User: The target is a ribonuclease from Mycoplasmopsis synoviae.

Target sequence: MADLKIYRDEAEIKKIYDKSKFVFGIDEVGVGEFFTPLIATAVYVPKDKLEILKNLGVKDSKLLSDEKIKKVFNDIKSHIQYASALISQKSYNILFTKFNANEIKFLAHAEAINNLRKKVKKSELLIIDAYVNSDPSFNKYYEKIIVSYKDLYGFSPWKEKIAILKKAESHYIEVAAASIVARYELLLQMQKMQEEFPKAKFNLASNKETLMLRDNFIKLYGKEKLPLVAKVVFKFKEDAKK

Starting minibinder: MKNPYENIDKYTAEDLSEWLDSLIADDDYEAAKALIMQIDADDDLTGEEKEDARRVFREFRRRREQ

Computed backbone of the complex, before any changes:
């Protein structure tokens, strides 16, 4: 079992953060949306760039319009180092046969971190939102993904301190920046998808409208093409009644 | 070709090998890698069947890195 250095106490995390020069903030997008890939992003912000990011409006990306996301991304990209990992709808559908949503999310996070390590050779602290309930559960994800598939993905052991806290993007600008980058890249992917399937409509949800858009896509392009644009492993209550 | 997302839990080793070959023929590296993870996690496959798939994938990866 791995000896991960996990911290959950906000005051303790703040002390570690203040002493750390090389901090990676991690976030993702596309977890709950039917028509999206899963995109995870890791961001490093040099300490002398933290105030610049604040002044450029790096904040909760959920409150920003698509146009504001594009603007903020373009304003910050020269002040940060970042890397992303994309798990396409097709790959997600394949993986879900044997891996659950949290394991696939952990894989995306691990890939993004690994990709950023190629650009930023030092890493001291990883900051991740609290979606994992306990240290034993987090260690099980680490063993199943990082350890088991190190050769397939080129993973290295996580020697960093790991901060796990709720609403991490509200506390740490590295995570807020990761949120913005991930959402920007999602918008690019959705644009490419719309261009490939010009007669279809997509939304960023998993609701009744999403169900109608799915049925319309099937009419236009056929059921066999749906796994290219959607995580078809998502189940709608309306389908069970039919 | 079978519908790759219908009844995937019932695929034989031969079915999965054919699927992997198809993804490689399409040069779909990320989907092929995802399938290797799925094959590795399949408790109904033998160690030899899993290693055969991994060998095919390593050759594909090697060719792309040229």
């Amino acid at each position: 079992m791995a000896d991960l250095k996990i911290y959950r106490d906000e005051a303790e995390i703040k002390k570690i953060y203040d002493k750390s020069k090389f901090v990676f903030g991690i976030d993702e997008v596309g977890v709950g949306e039917f028509f999206t890939p899963l995109i995870a992003t890791a961001v490093y912000v040099p300490k002398d760039k933290l105030e610049i990011l604040k002044n450029l409006g790096v904040k909760d990306s959920k409150l920003l319009s698509d146009e504001k996301i594009k603007k903020v991304f373009n304003d910050i990209k020269s002040h940060i180092q970042y890397a992303s990992a994309l798990i396409s709808q097709k790959s997600y559908n394949i993986l879900f046969t044997k891996f659950n949503a949290n394991e696939i999310k952990f894989l995306a996070h691990a890939e993004a971190i690994n990709n950023l390590r190629k650009k930023v050779k030092k890493s001291e602290l990883l900051i991740i939102d609290a979606y994992v309930n306990s240290d034993p559960s987090f260690n099980k994800y680490y063993e199943k993904i990082i350890v088991s598939y190190k050769d397939l993905y080129g993973f290295s052991p996580w020697k960093e301190k790991i901060a796990i806290l709720k609403k991490a993007e509200s506390h740490y600008i590295e995570v807020a920046a990761a949120s913005i980058v991930a959402r920007y890249e999602l918008l690019l992917q959705m644009q490419k998808m719309q261009e490939e399937f010009p007669k279809a409509k997509f939304n960023l949800a998993s609701n009744k409208e999403t169900l109608m858009l799915r049925d319309n896509f099937i009419k236009l392009y056929g059921k066999e093409k749906l796994p290219l644009v959607a995580k078809v492993v998502f189940k709608f209550k309306e389908d069970a009644k039919k | 070709m079978k519908n790759p997302y219908e009844n995937i839990d019932k695929y034989t080793a031969e079915d999965l090998s054919e699927w992997l070959d198809s993804l490689i023929a399409d040069d779909d590296y990320e989907a092929a890698k995802a399938l290797i993870m799925q094959i590795d996690a399949d408790d109904d496959l033998t160690g030899e069947e899993k290693e055969d798939a991994r060998r095919v994938f390593r050759e594909f990866r090697r060719r792309r890195e040229q």

Advisor: Every structure and effect on binding here is a model's prediction, with no experiment behind it.

User: Binder M37, on helix 2, rests against target L95, F99, L107, Y149 and Y153. What does M37→Q do?

Advisor: The mutant is predicted to bind far more weakly, so the starting design remains the incumbent. The model finds no reliable placement for it, leaving no new contacts to read. A polar amide probably suits this hydrophobic pocket poorly.

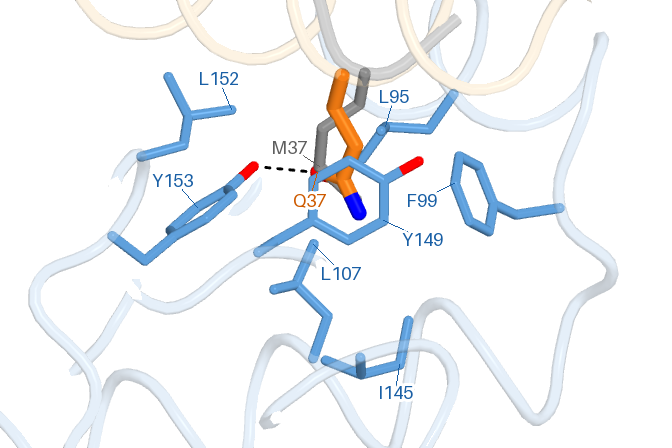
M37→Q, with the old side chain gray, the new one orange and target residues, including L95, F99 and Y149, blue. The close-ups each come from a single predicted structure, whose polar contacts are dashed; the description keeps to bonds found in a majority of the models.

User: Binder A31, on the same helix, touches target K90. How does A31→V fare?

Advisor: It is expected to be a stronger binder and becomes the incumbent. V31 still meets K90. Binder Y5 trades target N93 for K90 and I94, and binder I8 also reaches I94, though binder K33 leaves target L152. Binder E30 no longer sits near the like-charged target E111. The larger hydrophobic group may settle this region more snugly.

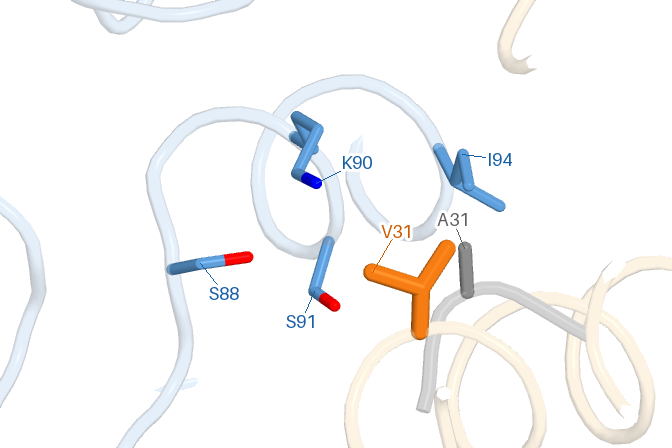
A31→V beside target S88, K90, S91 and I94.

User: What about M37→F, in the target pocket of L95, F99, L107, Y149 and Y153?

Advisor: The predicted effect is strongly negative, and methionine stays. F37 touches the same residues, so the contacts alone don't explain the loss. A rigid ring may fit badly where a flexible chain can adapt.

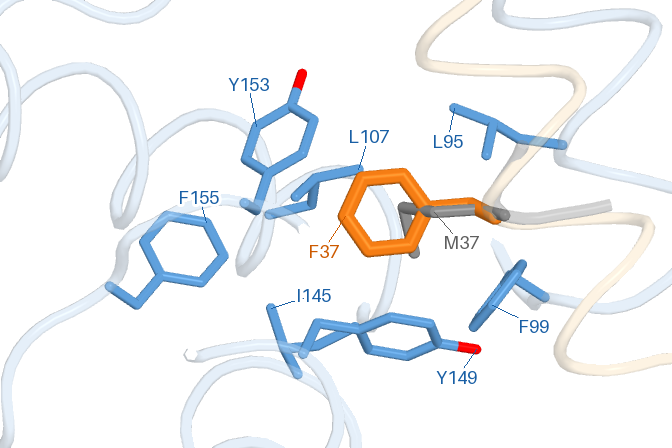
M37→F among target residues including L95, F99, L107 and Y153.

User: Binder D42 lies in a loop against target K98. What follows from D42→N?

Advisor: This mutant is predicted to bind more tightly and takes over as incumbent. N42 keeps the K98 contact. Removing a negative charge beside a lysine is not an obvious gain, and the contacts offer no explanation.

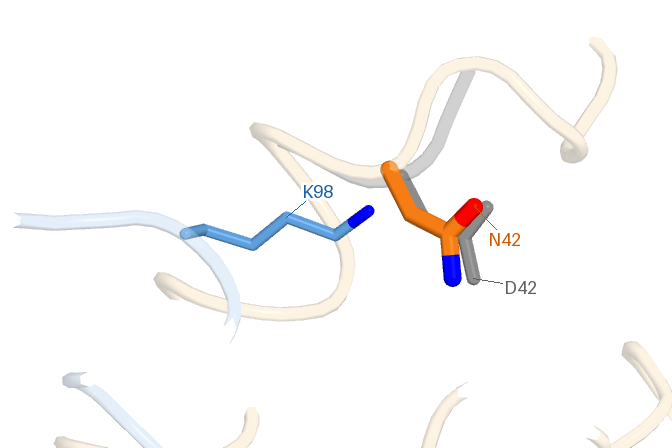
D42→N next to target K98.

User: Binder Y11, another loop residue, has no lasting contact with the target. Does Y11→L matter?

Advisor: By the model, the mutant is more likely to bind, and the mutation is carried forward. L11 has no stable target partner either. Binder D9 now meets target T97, while binder R58 eases away from target L152. Any benefit is probably indirect, perhaps through the shape of the loop.

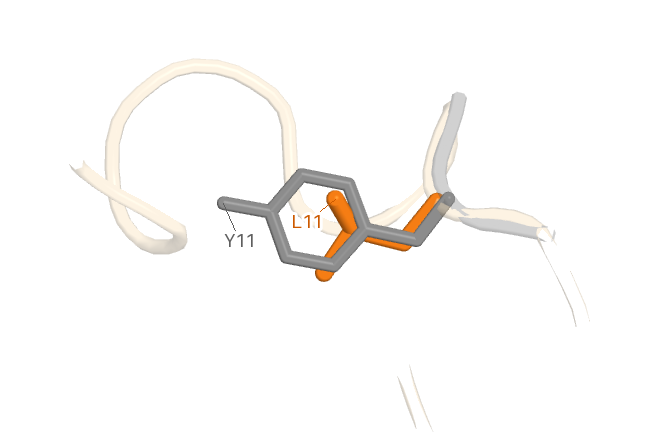
Y11→L, with no target residue near enough to be drawn.

User: Binder Y5 lies in a loop against target K90, I94 and P227. What happens with Y5→E?

Advisor: It is a poorer predicted binder, so Y5 stays. E5 retains only P227. The salt bridge from binder D28 to target K90 disappears, as does binder D9's contact with target T97. Tyrosine's ring likely covers nonpolar surface that a charged glutamate cannot.

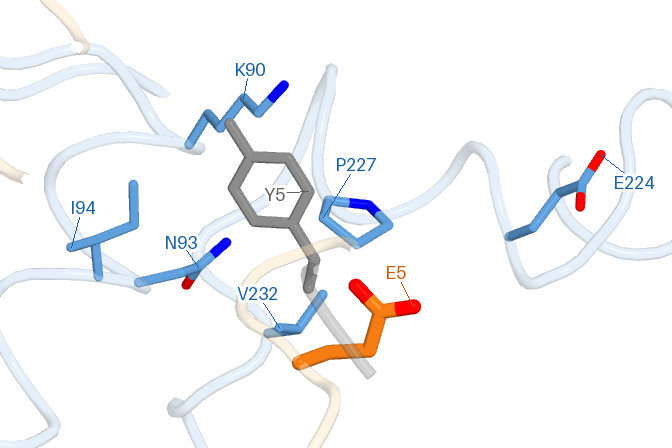
Y5→E near target residues including K90, I94 and P227.

User: On helix 3, binder R61 hydrogen-bonds to the backbone of target D151. How does R61→K compare?

Advisor: Predicted binding is about the same, and the incumbent stands. K61 only grazes target D151 and L152. Hydrogen bonds from binder N3 to target E224 and binder K33 to target Y153 also go, while some packing appears elsewhere. This suggests that R61's bond adds little.

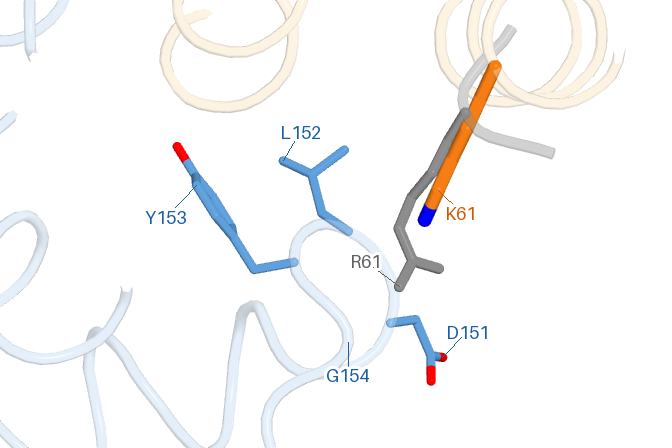
R61→K beside target D151, L152, Y153 and G154.

User: Binder K33, on helix 2, forms a salt bridge with target E111 and meets target Y153 through packing and a backbone hydrogen bond. What of K33→I?

Advisor: The predicted effect is roughly neutral, so K33 is kept. I33 gives up both polar interactions and leans on target L152 and Y153. Hydrophobic contact may make up for the lost charge pair.

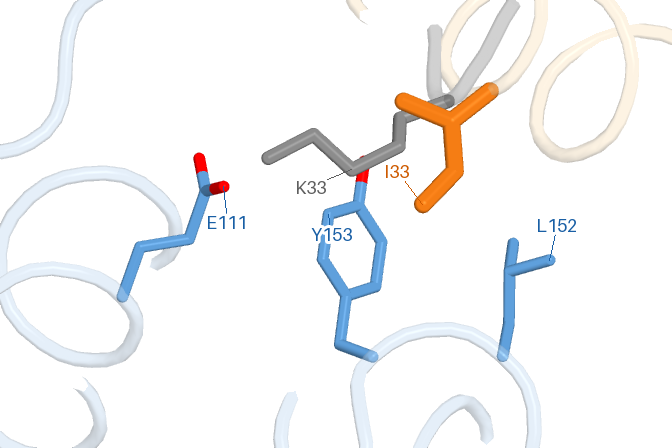
K33→I with target E111, L152 and Y153.

User: How does M37→L do, where methionine contacts target L95, F99, L107, Y149 and Y153?

Advisor: It is expected to bind about as well, and the incumbent is unchanged. L37 reaches the same residues, although binder D40 loses its hydrogen bond to target Y149. Leucine, being nonaromatic, hydrophobic and close to methionine in size, seems a fair substitute.

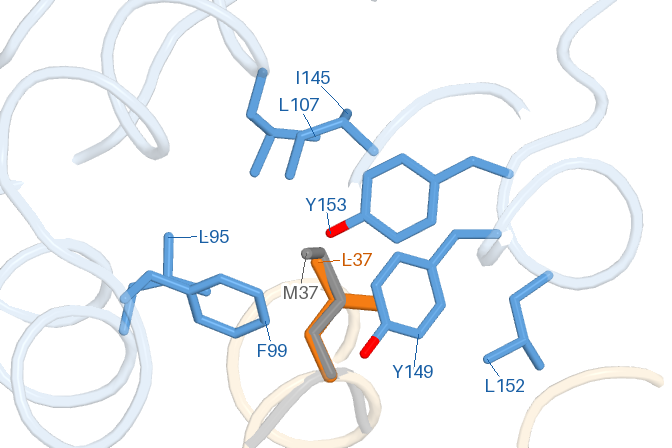
M37→L among target residues including L95, F99, Y149 and Y153.

User: Binder A34, on helix 2, sits against target S91, I94 and L95. What does A34→I bring?

Advisor: The mutant is predicted to bind more weakly and is set aside. I34 has the same neighbours, but binder E30 loses its packing and hydrogen bonds with target S88 and lies near the negative target E111. The extra bulk plausibly shifts the helix where it approaches the target closely.

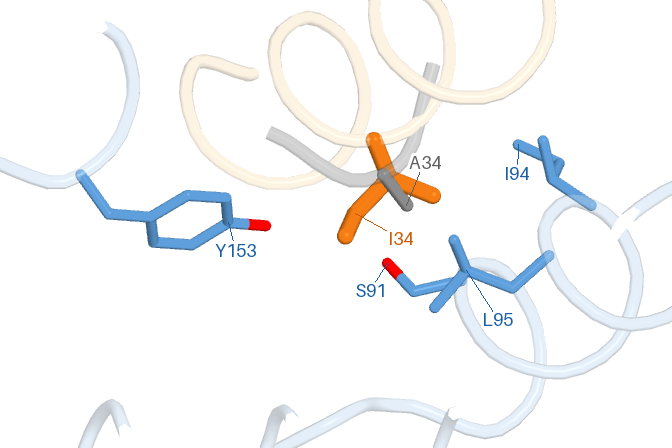
A34→I facing target S91, I94, L95 and Y153.

User: Binder R58, on helix 3, only brushes target L152. And R58→V?

Advisor: Predicted binding hardly changes, so R58 remains. V58 is just as marginal a neighbour of L152, which suggests that neither side chain contributes much to the interface.

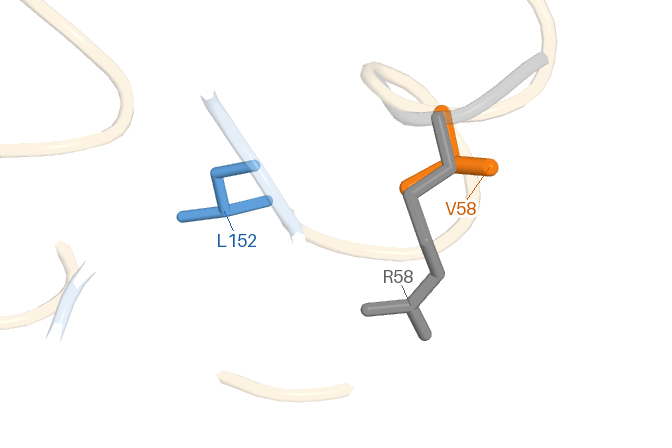
R58→V near target L152.

User: Binder A41, at the end of helix 2, touches target K98 and F99. How does A41→Y turn out?

Advisor: The model makes it less likely to bind, and alanine stays. Y41 keeps both partners, adds a backbone hydrogen bond to K98 and reaches target K144. Elsewhere, contacts shift both ways, with binder N3 losing target E224 and binder D9 losing target T97. Accommodating the large ring may cost more than its new contacts return.

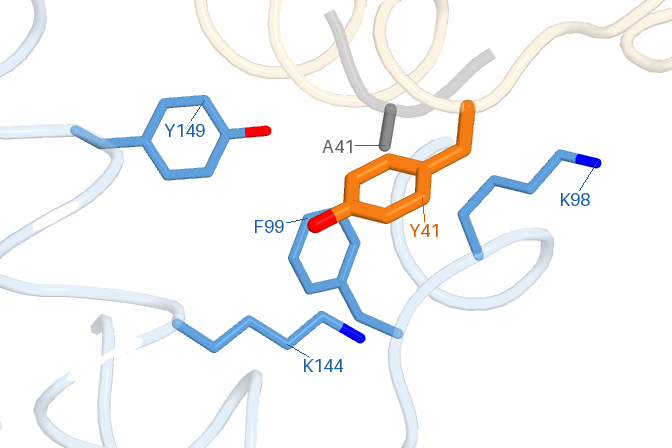
A41→Y beside target K98, F99, K144 and Y149.

User: What if that alanine, against target K98 and F99, undergoes A41→Q?

Advisor: This is a comparable predicted binder, and the incumbent holds. Q41 keeps those contacts and hydrogen-bonds to target Y149, with no evident benefit. A slimmer, flexible side chain probably finds room more easily than tyrosine does.

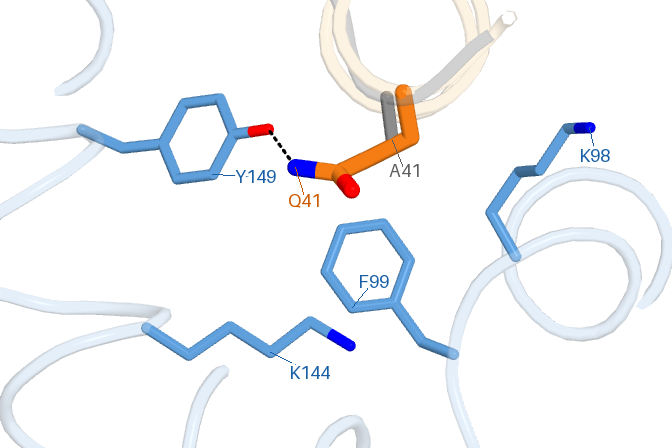
A41→Q beside target K98, F99, K144 and Y149.

User: Binder R54, on helix 3, leans on target L152. What is the effect of R54→K?

Advisor: Expected binding stays level, and the mutation is not kept. K54 also lies against L152. Both residues offer a long carbon chain with a positive tip, which likely makes them interchangeable here.

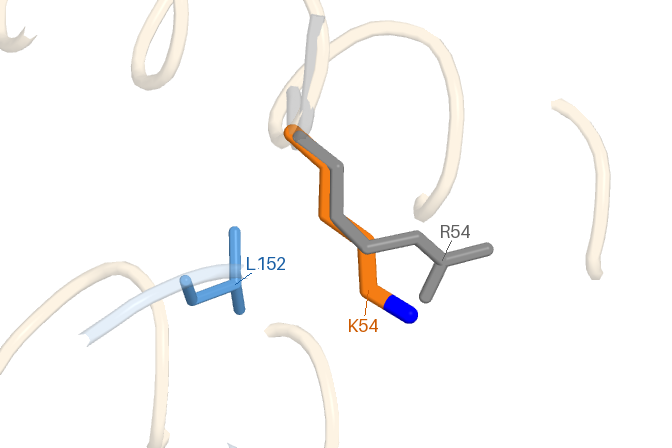
R54→K next to target L152.

User: Binder E30, on helix 2, contacts target L86 and S88 and hydrogen-bonds to S88 and S91. How about E30→W?

Advisor: It is expected to be a weaker binder, so E30 stays. W30 retains only a backbone hydrogen bond to S91, and binder N3 and K33 lose their hydrogen bonds to target E224 and Y153. Tryptophan cannot accept hydrogen bonds as a carboxylate does, which probably makes it a poor partner for the serines.

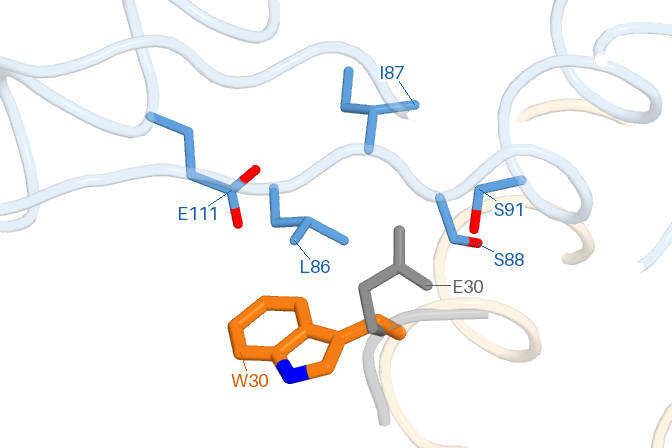
E30→W with target L86, I87, S88, S91 and E111.

User: Binder D9 touches target T97 from a loop. What comes of D9→Q?

Advisor: The mutant is about as likely to bind, by the model, and D9 is retained. Q9 still meets T97, so charge seems unimportant here. Binder N3 loses its hydrogen bond to the backbone of target E224, apparently at little cost.

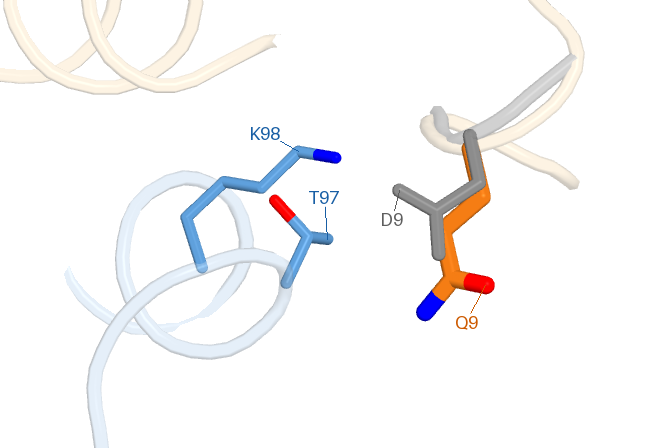
D9→Q near target T97 and K98.

User: What does M37→W do in methionine's place among target L95, F99, L107, Y149 and Y153?

Advisor: The predicted effect is negative, and the incumbent stays. W37 keeps those contacts, extends to target I145 and F155, and makes a backbone hydrogen bond to Y153. Binder K33 and D40 lose their hydrogen bonds to target Y153 and Y149. Aromatic shape may again be the trouble. Size alone seems insufficient as a reason, since the smaller phenylalanine falls further behind its own incumbent.

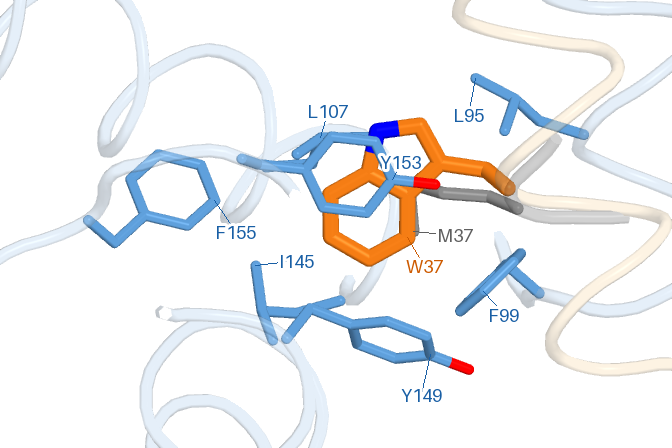
M37→W among target residues including F99, I145, Y149, Y153 and F155.

User: Which design is best overall?

Advisor: The one carrying Y11→L, A31→V and D42→N. It is predicted to bind far more tightly than the start, and its interface is modelled with confidence.

Final sequence: MKNPYENIDKLTAEDLSEWLDSLIADDDYEVAKALIMQIDANDDLTGEEKEDARRVFREFRRRREQ

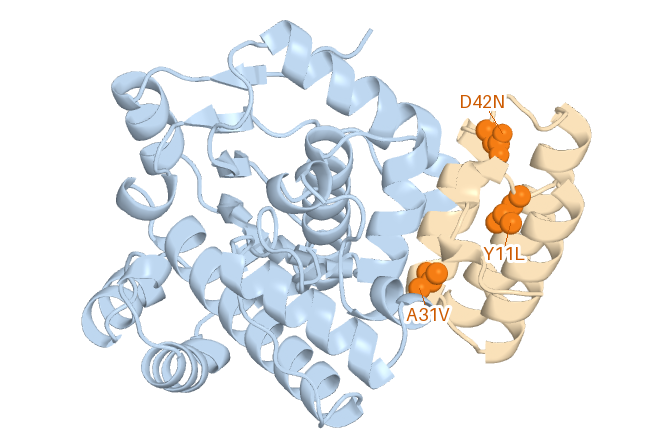
The final complex, with the target pale blue, the binder pale orange and the side chains that differ from the start as orange spheres.

User: What does this target want from a binder?

Advisor: The predictions favor an interface centred on binder helix 2. Position 37 needs a medium-sized, nonaromatic hydrophobic side chain, methionine or leucine, for the target pocket of L95, F99, L107, Y149 and Y153. Along that helix, they favor glutamate at 30 to hydrogen-bond with target S88 and S91, valine at 31 against target K90, and a small residue such as alanine at 34. In the binder's loops, they favor tyrosine at 5 over target K90, I94 and P227 and, for less clear reasons, leucine at 11 and asparagine at 42.

Binder positions 9, 33, 54, 58 and 61 tolerate the substitutions tried, and 41 accepts alanine or glutamine. The predictions argue against glutamine or aromatic rings at 37, bulk at 34, tyrosine at 41, tryptophan at 30 and glutamate at 5. At 37 and 41 especially, a side chain's fit appears to matter more than how much of the target it reaches.